# Designing a minibinder against a bacterial single-stranded DNA-binding protein

A phenylalanine lies on a strand of the target, a single-stranded DNA-binding protein from Gammaproteobacteria, with a methionine and several arginines nearby. The binder is a helical protein of 72 residues.

Target sequence: MARGINKVILIGNVGVDPEVRYMPNGNAVTTLSIATSETWKDKQSGDKQERTEWHRVVCFNRLGEIAGEYVRKGSKLYVEGSLRTRKWQDQQGQERYTTEIVASDIQMLDGKGQANYPEEQSMSSQNTKTAKPSQGVAQDAFEELDDDIPF

Starting binder: HLSAEEAEEIVDRLIERFEELKKKRGEISPAVLAEKKRLAQARANELARLFEDNPNVAYAIYQLEELMAQIQ

Computed backbone of the complex, before any changes:
């Protein structure tokens, strides 16, 4: 099977205060709107040109709580994550697609925000994907997962 | 032995089942729909605890919960 790369790295500014929500399972979801700008010169006139792209970034769980507490409109952030696209229907039944960046790490680049939390917490989400105890108890439980959902 | 990839696959299968249910929603009683949602939510809650630091599992569960909310 061919392998691809799905990696996003951004540095940009937050355009509005973060939107914080909690999922039914109790986990935090924080949504950020981050602007990145490019400037270049000349193509035809030699004048400076600028293009701004807006990115929707979604932070879950601990990262979501940290972002919701410390990030504000105007904050400068470093973001790592991956692209995901979800389909949904609006109230008129029209299908809509939203592409967003699911964050794996965020670091505040403003000096003001550094005093409020350690940077190590923003990097801890990678460490536990297989750390749970998974001996026979986990296997027995998960074999019931598929059988317990009647479809 | 459950990996994060396997957890995502479990949630993705639940999403597929609810997408199919959405297409046939008039054929399912409200009581049956509510029970299917309850079971799926219980499963999602368990996976969210087991993989709380994994953004891909969190995103999959997020999609499932949004889909279930859209159905009736």
């Amino acid at each position: 099977m061919a392998r691809g790369i799905n990696k996003v790295i951004l540095i940009g500014n937050v355009g509005v205060d973060p939107e914080v929500r909690y999922m039914p399972n109790g986990n935090a979801v924080t949504t950020l709107s981050i602007a990145t700008s490019e400037t270049w010169k000349d193509k035809q006139s030699g004048d400076k040109q600028e293009r701004t792209e807006w990115h929707r970034v979604v932070c879950f769980n601990r990262l979501g709580e940290i972002a919701g507490e410390y990030v504000r409109k105007g904050s400068k952030l470093y973001v790592e994550g991956s692209l995901r696209t979800r389909k949904w229907q609006d109230q008129q039944g029209q299908e809509r697609y939203t592409t967003e960046i699911v964050a794996s790490d965020i670091q505040m680049l403003d000096g003001k925000g550094q005093a409020n939390y350690p940077e190590e917490q923003s990097m801890s989400s990678q460490n536990t994907k297989t750390a749970k105890p998974s001996q026979g108890v986990a296997q027995d439980a998960f074999e019931e997962l598929d059988d317990d959902i009647p479809f | 032995h459950l990996s994060a990839e396997e957890a995502e696959e479990i949630v993705d299968r639940l999403i597929e089942r609810f997408e199919e249910l959405k297409k046939k929603r008039g054929e399912i009683s409200p009581a049956v729909l509510a029970e299917k949602k309850r079971l799926a939510q219980a499963r999602a809650n368990e996976l969210a605890r087991l993989f709380e630091d994994n953004p891909n599992v969190a995103y999959a569960i997020y999609q499932l919960e949004e889909l279930m909310a859209q159905i009736q």

Every structure and outcome here is computed, and none is measured in a laboratory. Each design mutates the best design so far, initially the starting binder, and is compared with it. Mutations carry forward only where stated.

## Design 1

What do Ile10→Leu and Arg13→Phe do in helix 1?

Prediction: Affinity is expected to stay about the same. Ile10 grazes target Phe142, whereas leucine packs against Phe142 and Leu145 in a shifted pose. Position 13 has no stable contact either way.

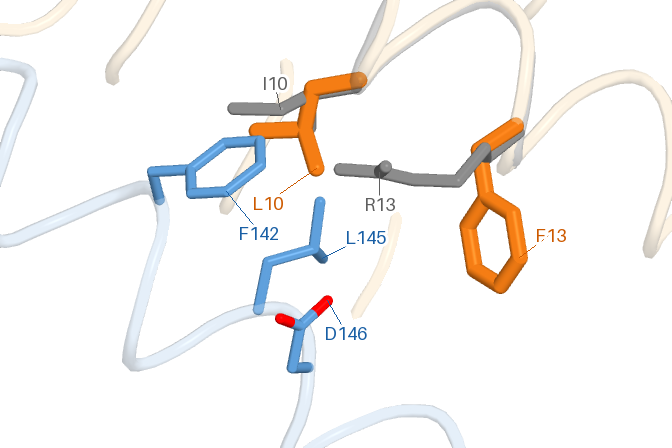
Ile10→Leu and Arg13→Phe with target Phe142, Leu145 and Asp146; in close-ups, old side chains are gray, new ones orange and target residues blue. These views use one predicted model apiece and draw its polar contacts as dashes; the text goes by what most predictions agree on, which may be fewer bonds.

## Design 2

How does the binder respond to Leu2→Val in a loop and Arg17→Met in helix 1?

Prediction: Little change in affinity is expected. Neither residue at position 2 holds a target contact. Methionine loses arginine's packing on target Phe151, which suggests that contact is dispensable.

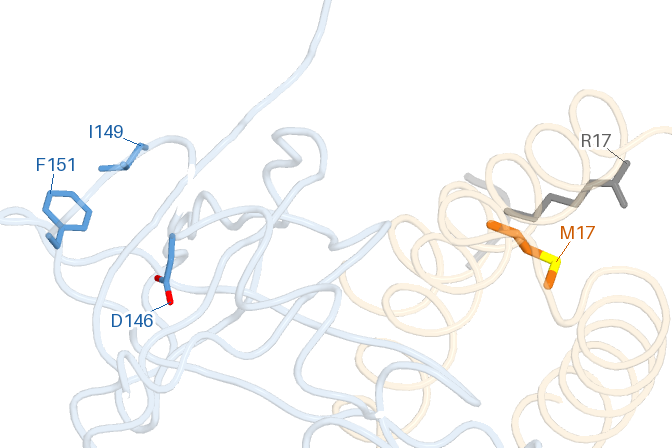
Arg17→Met with target Asp146, Ile149 and Phe151.

## Design 3

What follows from Arg13→Leu alone?

Prediction: This mutation is expected to leave affinity much as it is. Neither side chain steadily meets the target, so removing the charge probably matters little.

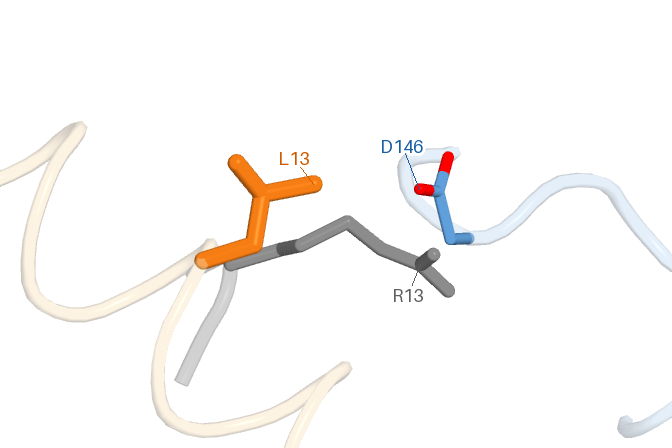
Arg13→Leu with target Asp146.

## Design 4

What happens with Ala48→Tyr in helix 2?

Prediction: The mutation is expected to reduce affinity sharply. Alanine rests against target Asn25, while with tyrosine the model cannot place the binder reliably. The ring may be too large for this spot.

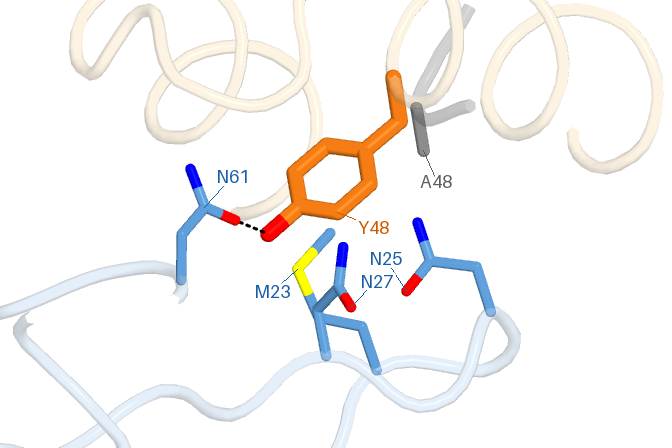
Ala48→Tyr with target Met23, Asn25, Asn27 and Asn61.

## Design 5

What is the effect of Lys22→Ile in helix 1?

Prediction: Expected affinity is essentially unchanged. Both residues only brush target Gln89, and a new contact between binder Tyr59 and target Val58 brings no evident gain.

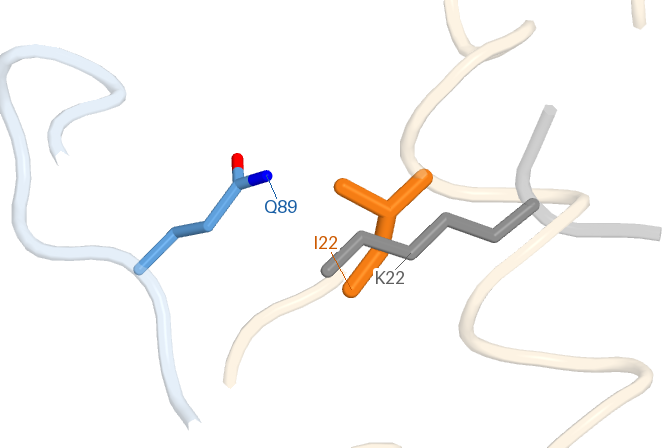
Lys22→Ile with target Gln89.

## Design 6

How do Tyr62→Met and Glu65→Val fare in helix 3?

Prediction: Together they are expected to leave affinity about level. Methionine keeps tyrosine's packing on target Met23 and Phe60 but loses its hydrogen bond to Arg21. Valine retains target Pro24, giving up Met23 and a hydrogen bond to Asn25. Those polar contacts appear expendable.

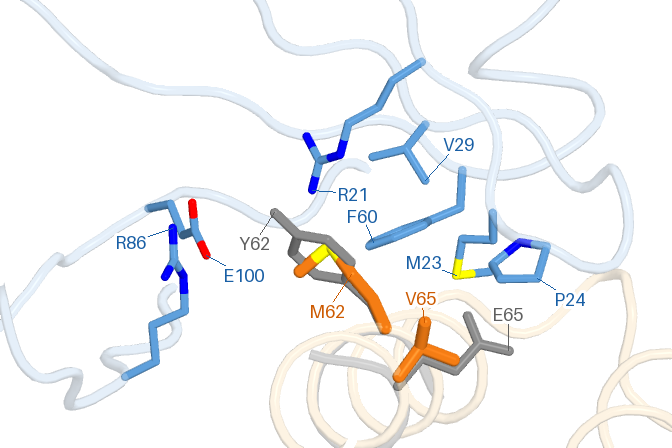
Tyr62→Met and Glu65→Val with target Arg21, Met23, Pro24 and Phe60.

## Design 7

What comes of Ile10→Arg in helix 1 with Arg43→Ile in helix 2?

Prediction: No appreciable change in affinity is expected. The old residues skim target Phe142 and Ala141, respectively, and both replacements settle against Leu145 as the pose moves. This end of the target seems to accept varied arrangements.

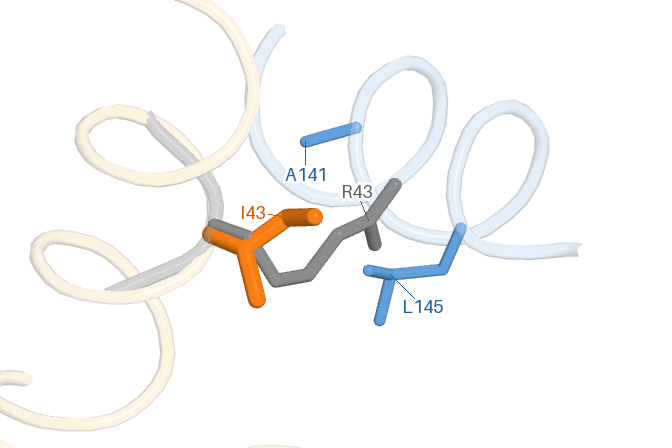
Arg43→Ile with target Ala141 and Leu145, the old binder overlaid on the new pose.

## Design 8

What does Tyr62→Trp do in helix 3?

Prediction: It is expected to enhance affinity, giving a new best design so far. Tryptophan gives up the hydrogen bond to target Arg21, keeps Met23 and Phe60, and adds Val29, Val58 and Arg86. Its broader ring probably covers this largely hydrophobic patch more fully.

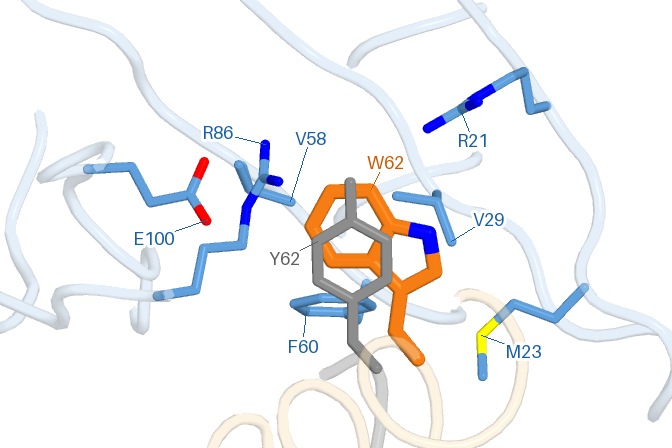
Tyr62→Trp with target Met23, Val29, Val58, Phe60 and Arg86.

## Design 9

What if Arg17→Glu accompanies Trp62→Tyr?

Prediction: The pair is expected to reduce affinity. Glutamate loses arginine's salt bridge to target Asp146 and its packing on Phe151. Tyrosine regains the hydrogen bond to target Arg21 but lets go of Val58 and Arg86. Design 8 suggests that the smaller ring accounts for at least some of the loss.

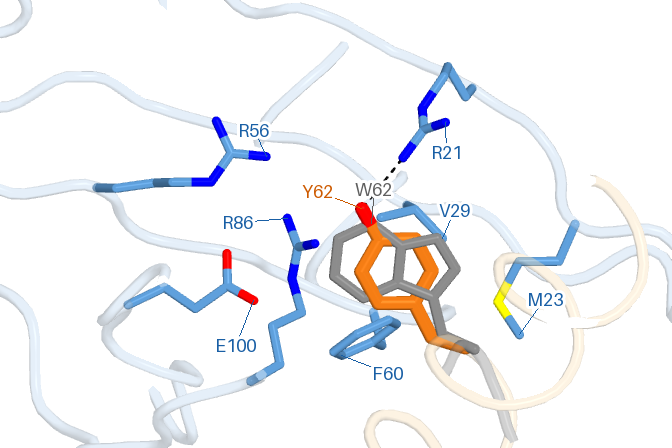
Trp62→Tyr with target Arg21, Met23, Val29, Phe60 and Arg86.

## Design 10

How do Glu8→Asp in helix 1 and Pro55→Arg in helix 3 fare?

Prediction: Reduced affinity is expected. The shorter aspartate loses glutamate's salt bridge to target Arg84. Proline lightly touches target Phe60, Val102 and Ala103, whereas arginine packs on Val102 and Ser104 in an altered pose. Either mutation could be responsible.

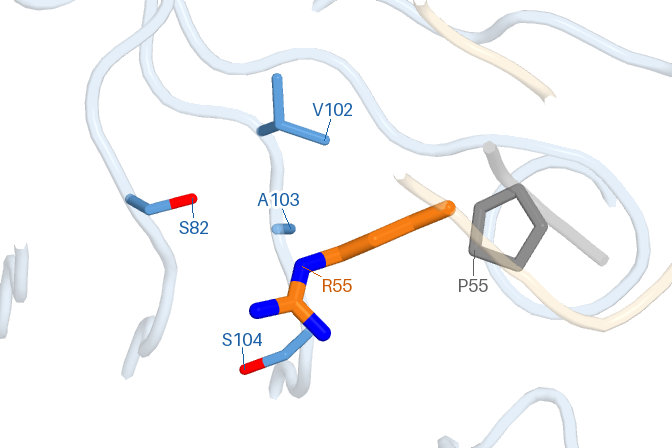
Pro55→Arg with target Ser82, Val102, Ala103 and Ser104.

## Design 11

What follows from Ile10→Val?

Prediction: Affinity is expected to hold roughly steady. The smaller valine loses isoleucine's contact with target Ala141 and the pose shifts, again suggesting that position 10 contributes little.

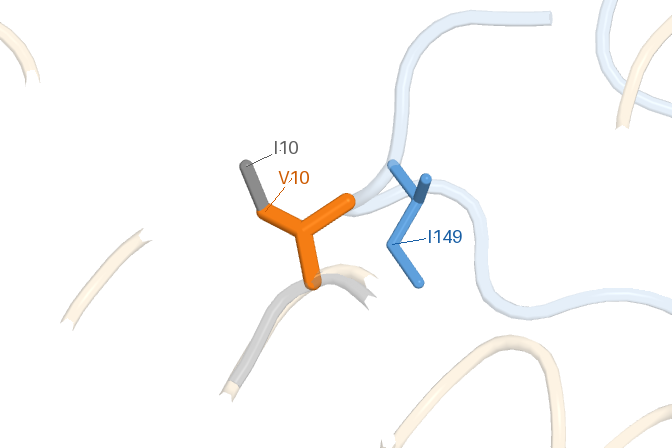
Ile10→Val with target Ile149, the old binder overlaid on the new pose.

## Design 12

What do Ala40→Asn in helix 2 and Glu65→Leu in helix 3 do?

Prediction: They are expected to reduce affinity. Asparagine loses alanine's faint contact with target Ile149, while leucine lies against Met23 and Pro24 as glutamate does. The pose shifts and sheds other contacts, but no clear cause emerges.

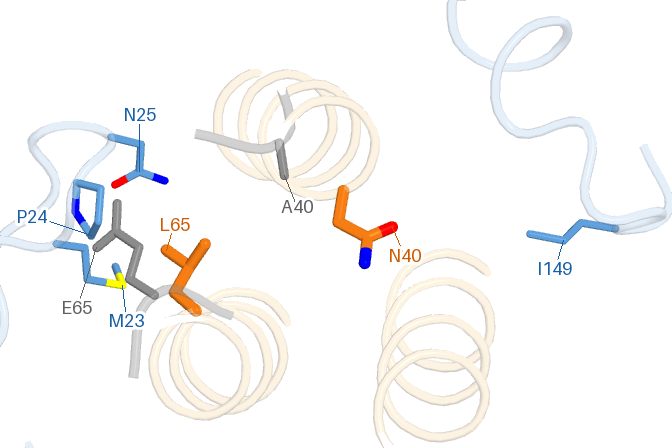
Glu65→Leu and Ala40→Asn with target Met23, Pro24, Asn25 and Ile149.

## Design 13

What is the effect of Asn56→Gln and Ala60→Val in helix 3?

Prediction: Enhanced affinity is expected, and both join the best design so far. Glutamine keeps asparagine's hydrogen bond to target Arg84 and adds one to Ser82, plausibly through its longer reach. Valine grazes Arg84, where alanine has no stable contact. Their contributions cannot be separated.

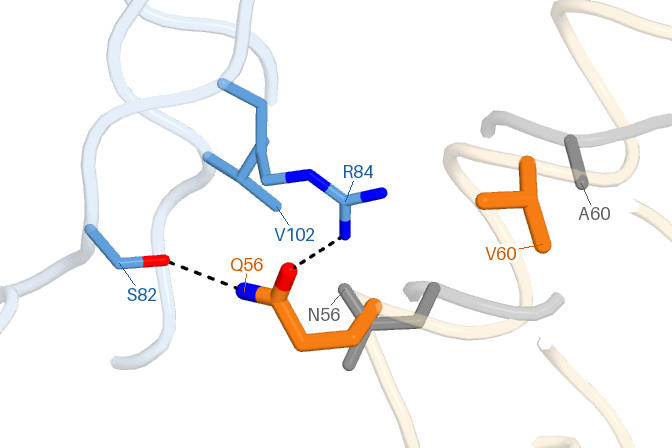
Asn56→Gln and Ala60→Val with target Ser82, Arg84 and Val102.

## Design 14

What comes of Gln63→Arg and Glu65→Thr in helix 3?

Prediction: The combination is expected to enhance affinity and becomes the best design so far. Arginine packs on target Arg86 as glutamine does, but brings a positive charge near Arg84. Threonine keeps target Pro24, losing Met23 and the hydrogen bond to Asn25. The pose shifts, and these contacts do not explain the gain.

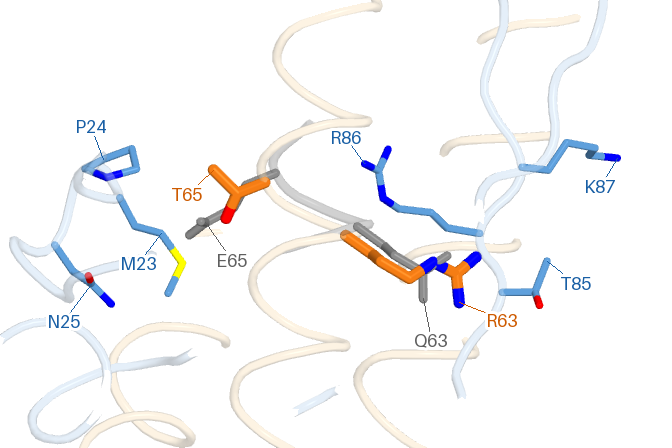
Glu65→Thr and Gln63→Arg with target Met23, Pro24, Asn25 and Arg86.

## Design 15

How does Leu50→Phe fare in helix 2?

Prediction: It is expected to reduce affinity greatly. Leucine packs against target Lys132, whereas phenylalanine meets Pro133. The pose changes, and binder Tyr59 and Trp62 lose their packing on target Glu100 and Arg86, respectively. The rigid ring may disturb how helix 3 sits.

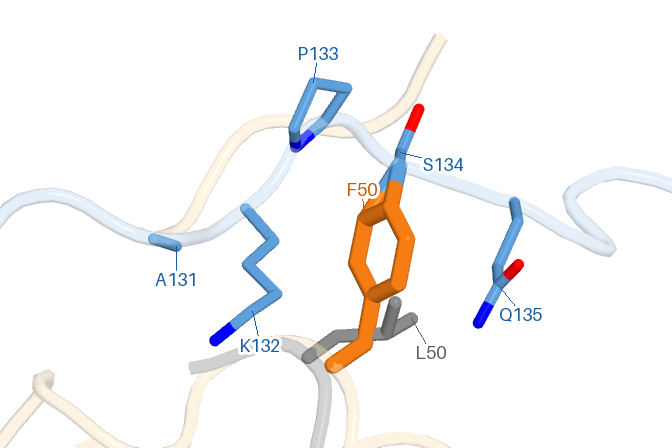
Leu50→Phe with target Ala131, Lys132 and Pro133.

## Design 16

What happens with Val60→Tyr in helix 3?

Prediction: This mutation is expected to reduce affinity. Tyrosine replaces valine's light touch on target Arg84 with a hydrogen bond, and binder Arg63 no longer lies near that like charge. Both changes look favorable, so the contacts leave the loss unexplained.

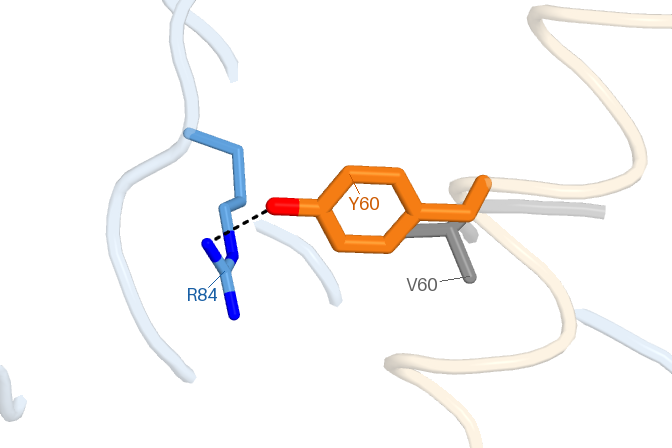
Val60→Tyr with target Arg84.

## Design 17

What do Arg13→Lys and Trp62→Leu do together?

Prediction: Affinity is expected to fall. Position 13 merely trades a faint contact with target Asp148 for one with Asp147. Leucine keeps target Met23 and Phe60 and adds Arg21, but loses Val29, Val58 and Arg86. Reduced coverage is the likelier cause, though it is not isolated here.

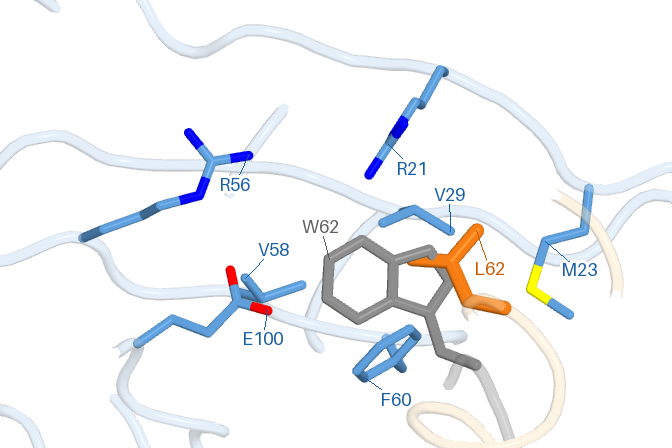
Trp62→Leu with target Arg21, Met23, Val29, Val58 and Phe60.

## Design 18

What follows from Glu52→Pro, in the loop before helix 3, with Thr65→Glu?

Prediction: The two are expected to reduce affinity. Proline preserves the backbone hydrogen bond to target Asn61, and Glu65 adds Met23 to threonine's contact with Pro24. However, the pose shifts and binder Trp62 loses target Arg86. Either a stiffer loop or the restored glutamate could be the reason.

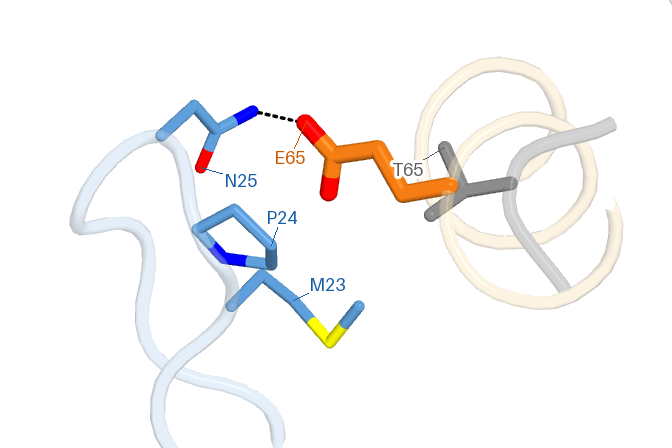
Thr65→Glu with target Met23, Pro24 and Asn25.

## What this target wants from a binder

Design 14 is the best overall, carrying Asn56→Gln, Ala60→Val, Tyr62→Trp, Gln63→Arg and Glu65→Thr. Its interface is confidently modelled, and its expected affinity is far above that of the starting binder.

Final binder: HLSAEEAEEIVDRLIERFEELKKKRGEISPAVLAEKKRLAQARANELARLFEDNPQVAYVIWRLTELMAQIQ

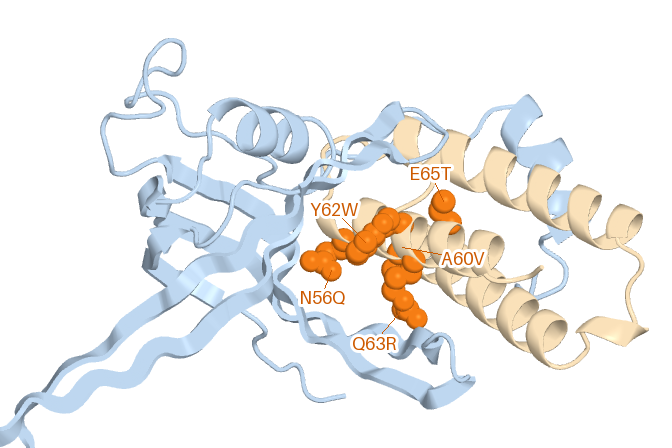
The final complex, with the target pale blue, the binder pale orange and side chains that differ from the start as orange spheres.

The predictions favor an interface centered on helix 3. The clearest preference is tryptophan at binder position 62, covering target Met23, Val29, Val58, Phe60 and Arg86. Binder Ala58 and Tyr59, never mutated, also pack on target Phe60, and Tyr59 hydrogen-bonds to Glu100.

Two binder pairs are favored, with neither partner tested alone: glutamine at 56, bonding to target Ser82 and Arg84, with compact valine at 60; and arginine at 63, against target Arg86, with small threonine at 65, against Pro24.

The predictions also favor keeping alanine at binder position 48, leucine at 50 and, less certainly, Glu8 for its salt bridge to target Arg84. They argue against aromatic rings like those tried at 48, 50 and 60, and against shrinking Trp62. The mutations tried at binder positions 2, 10, 13 and 22 offer no predicted gain.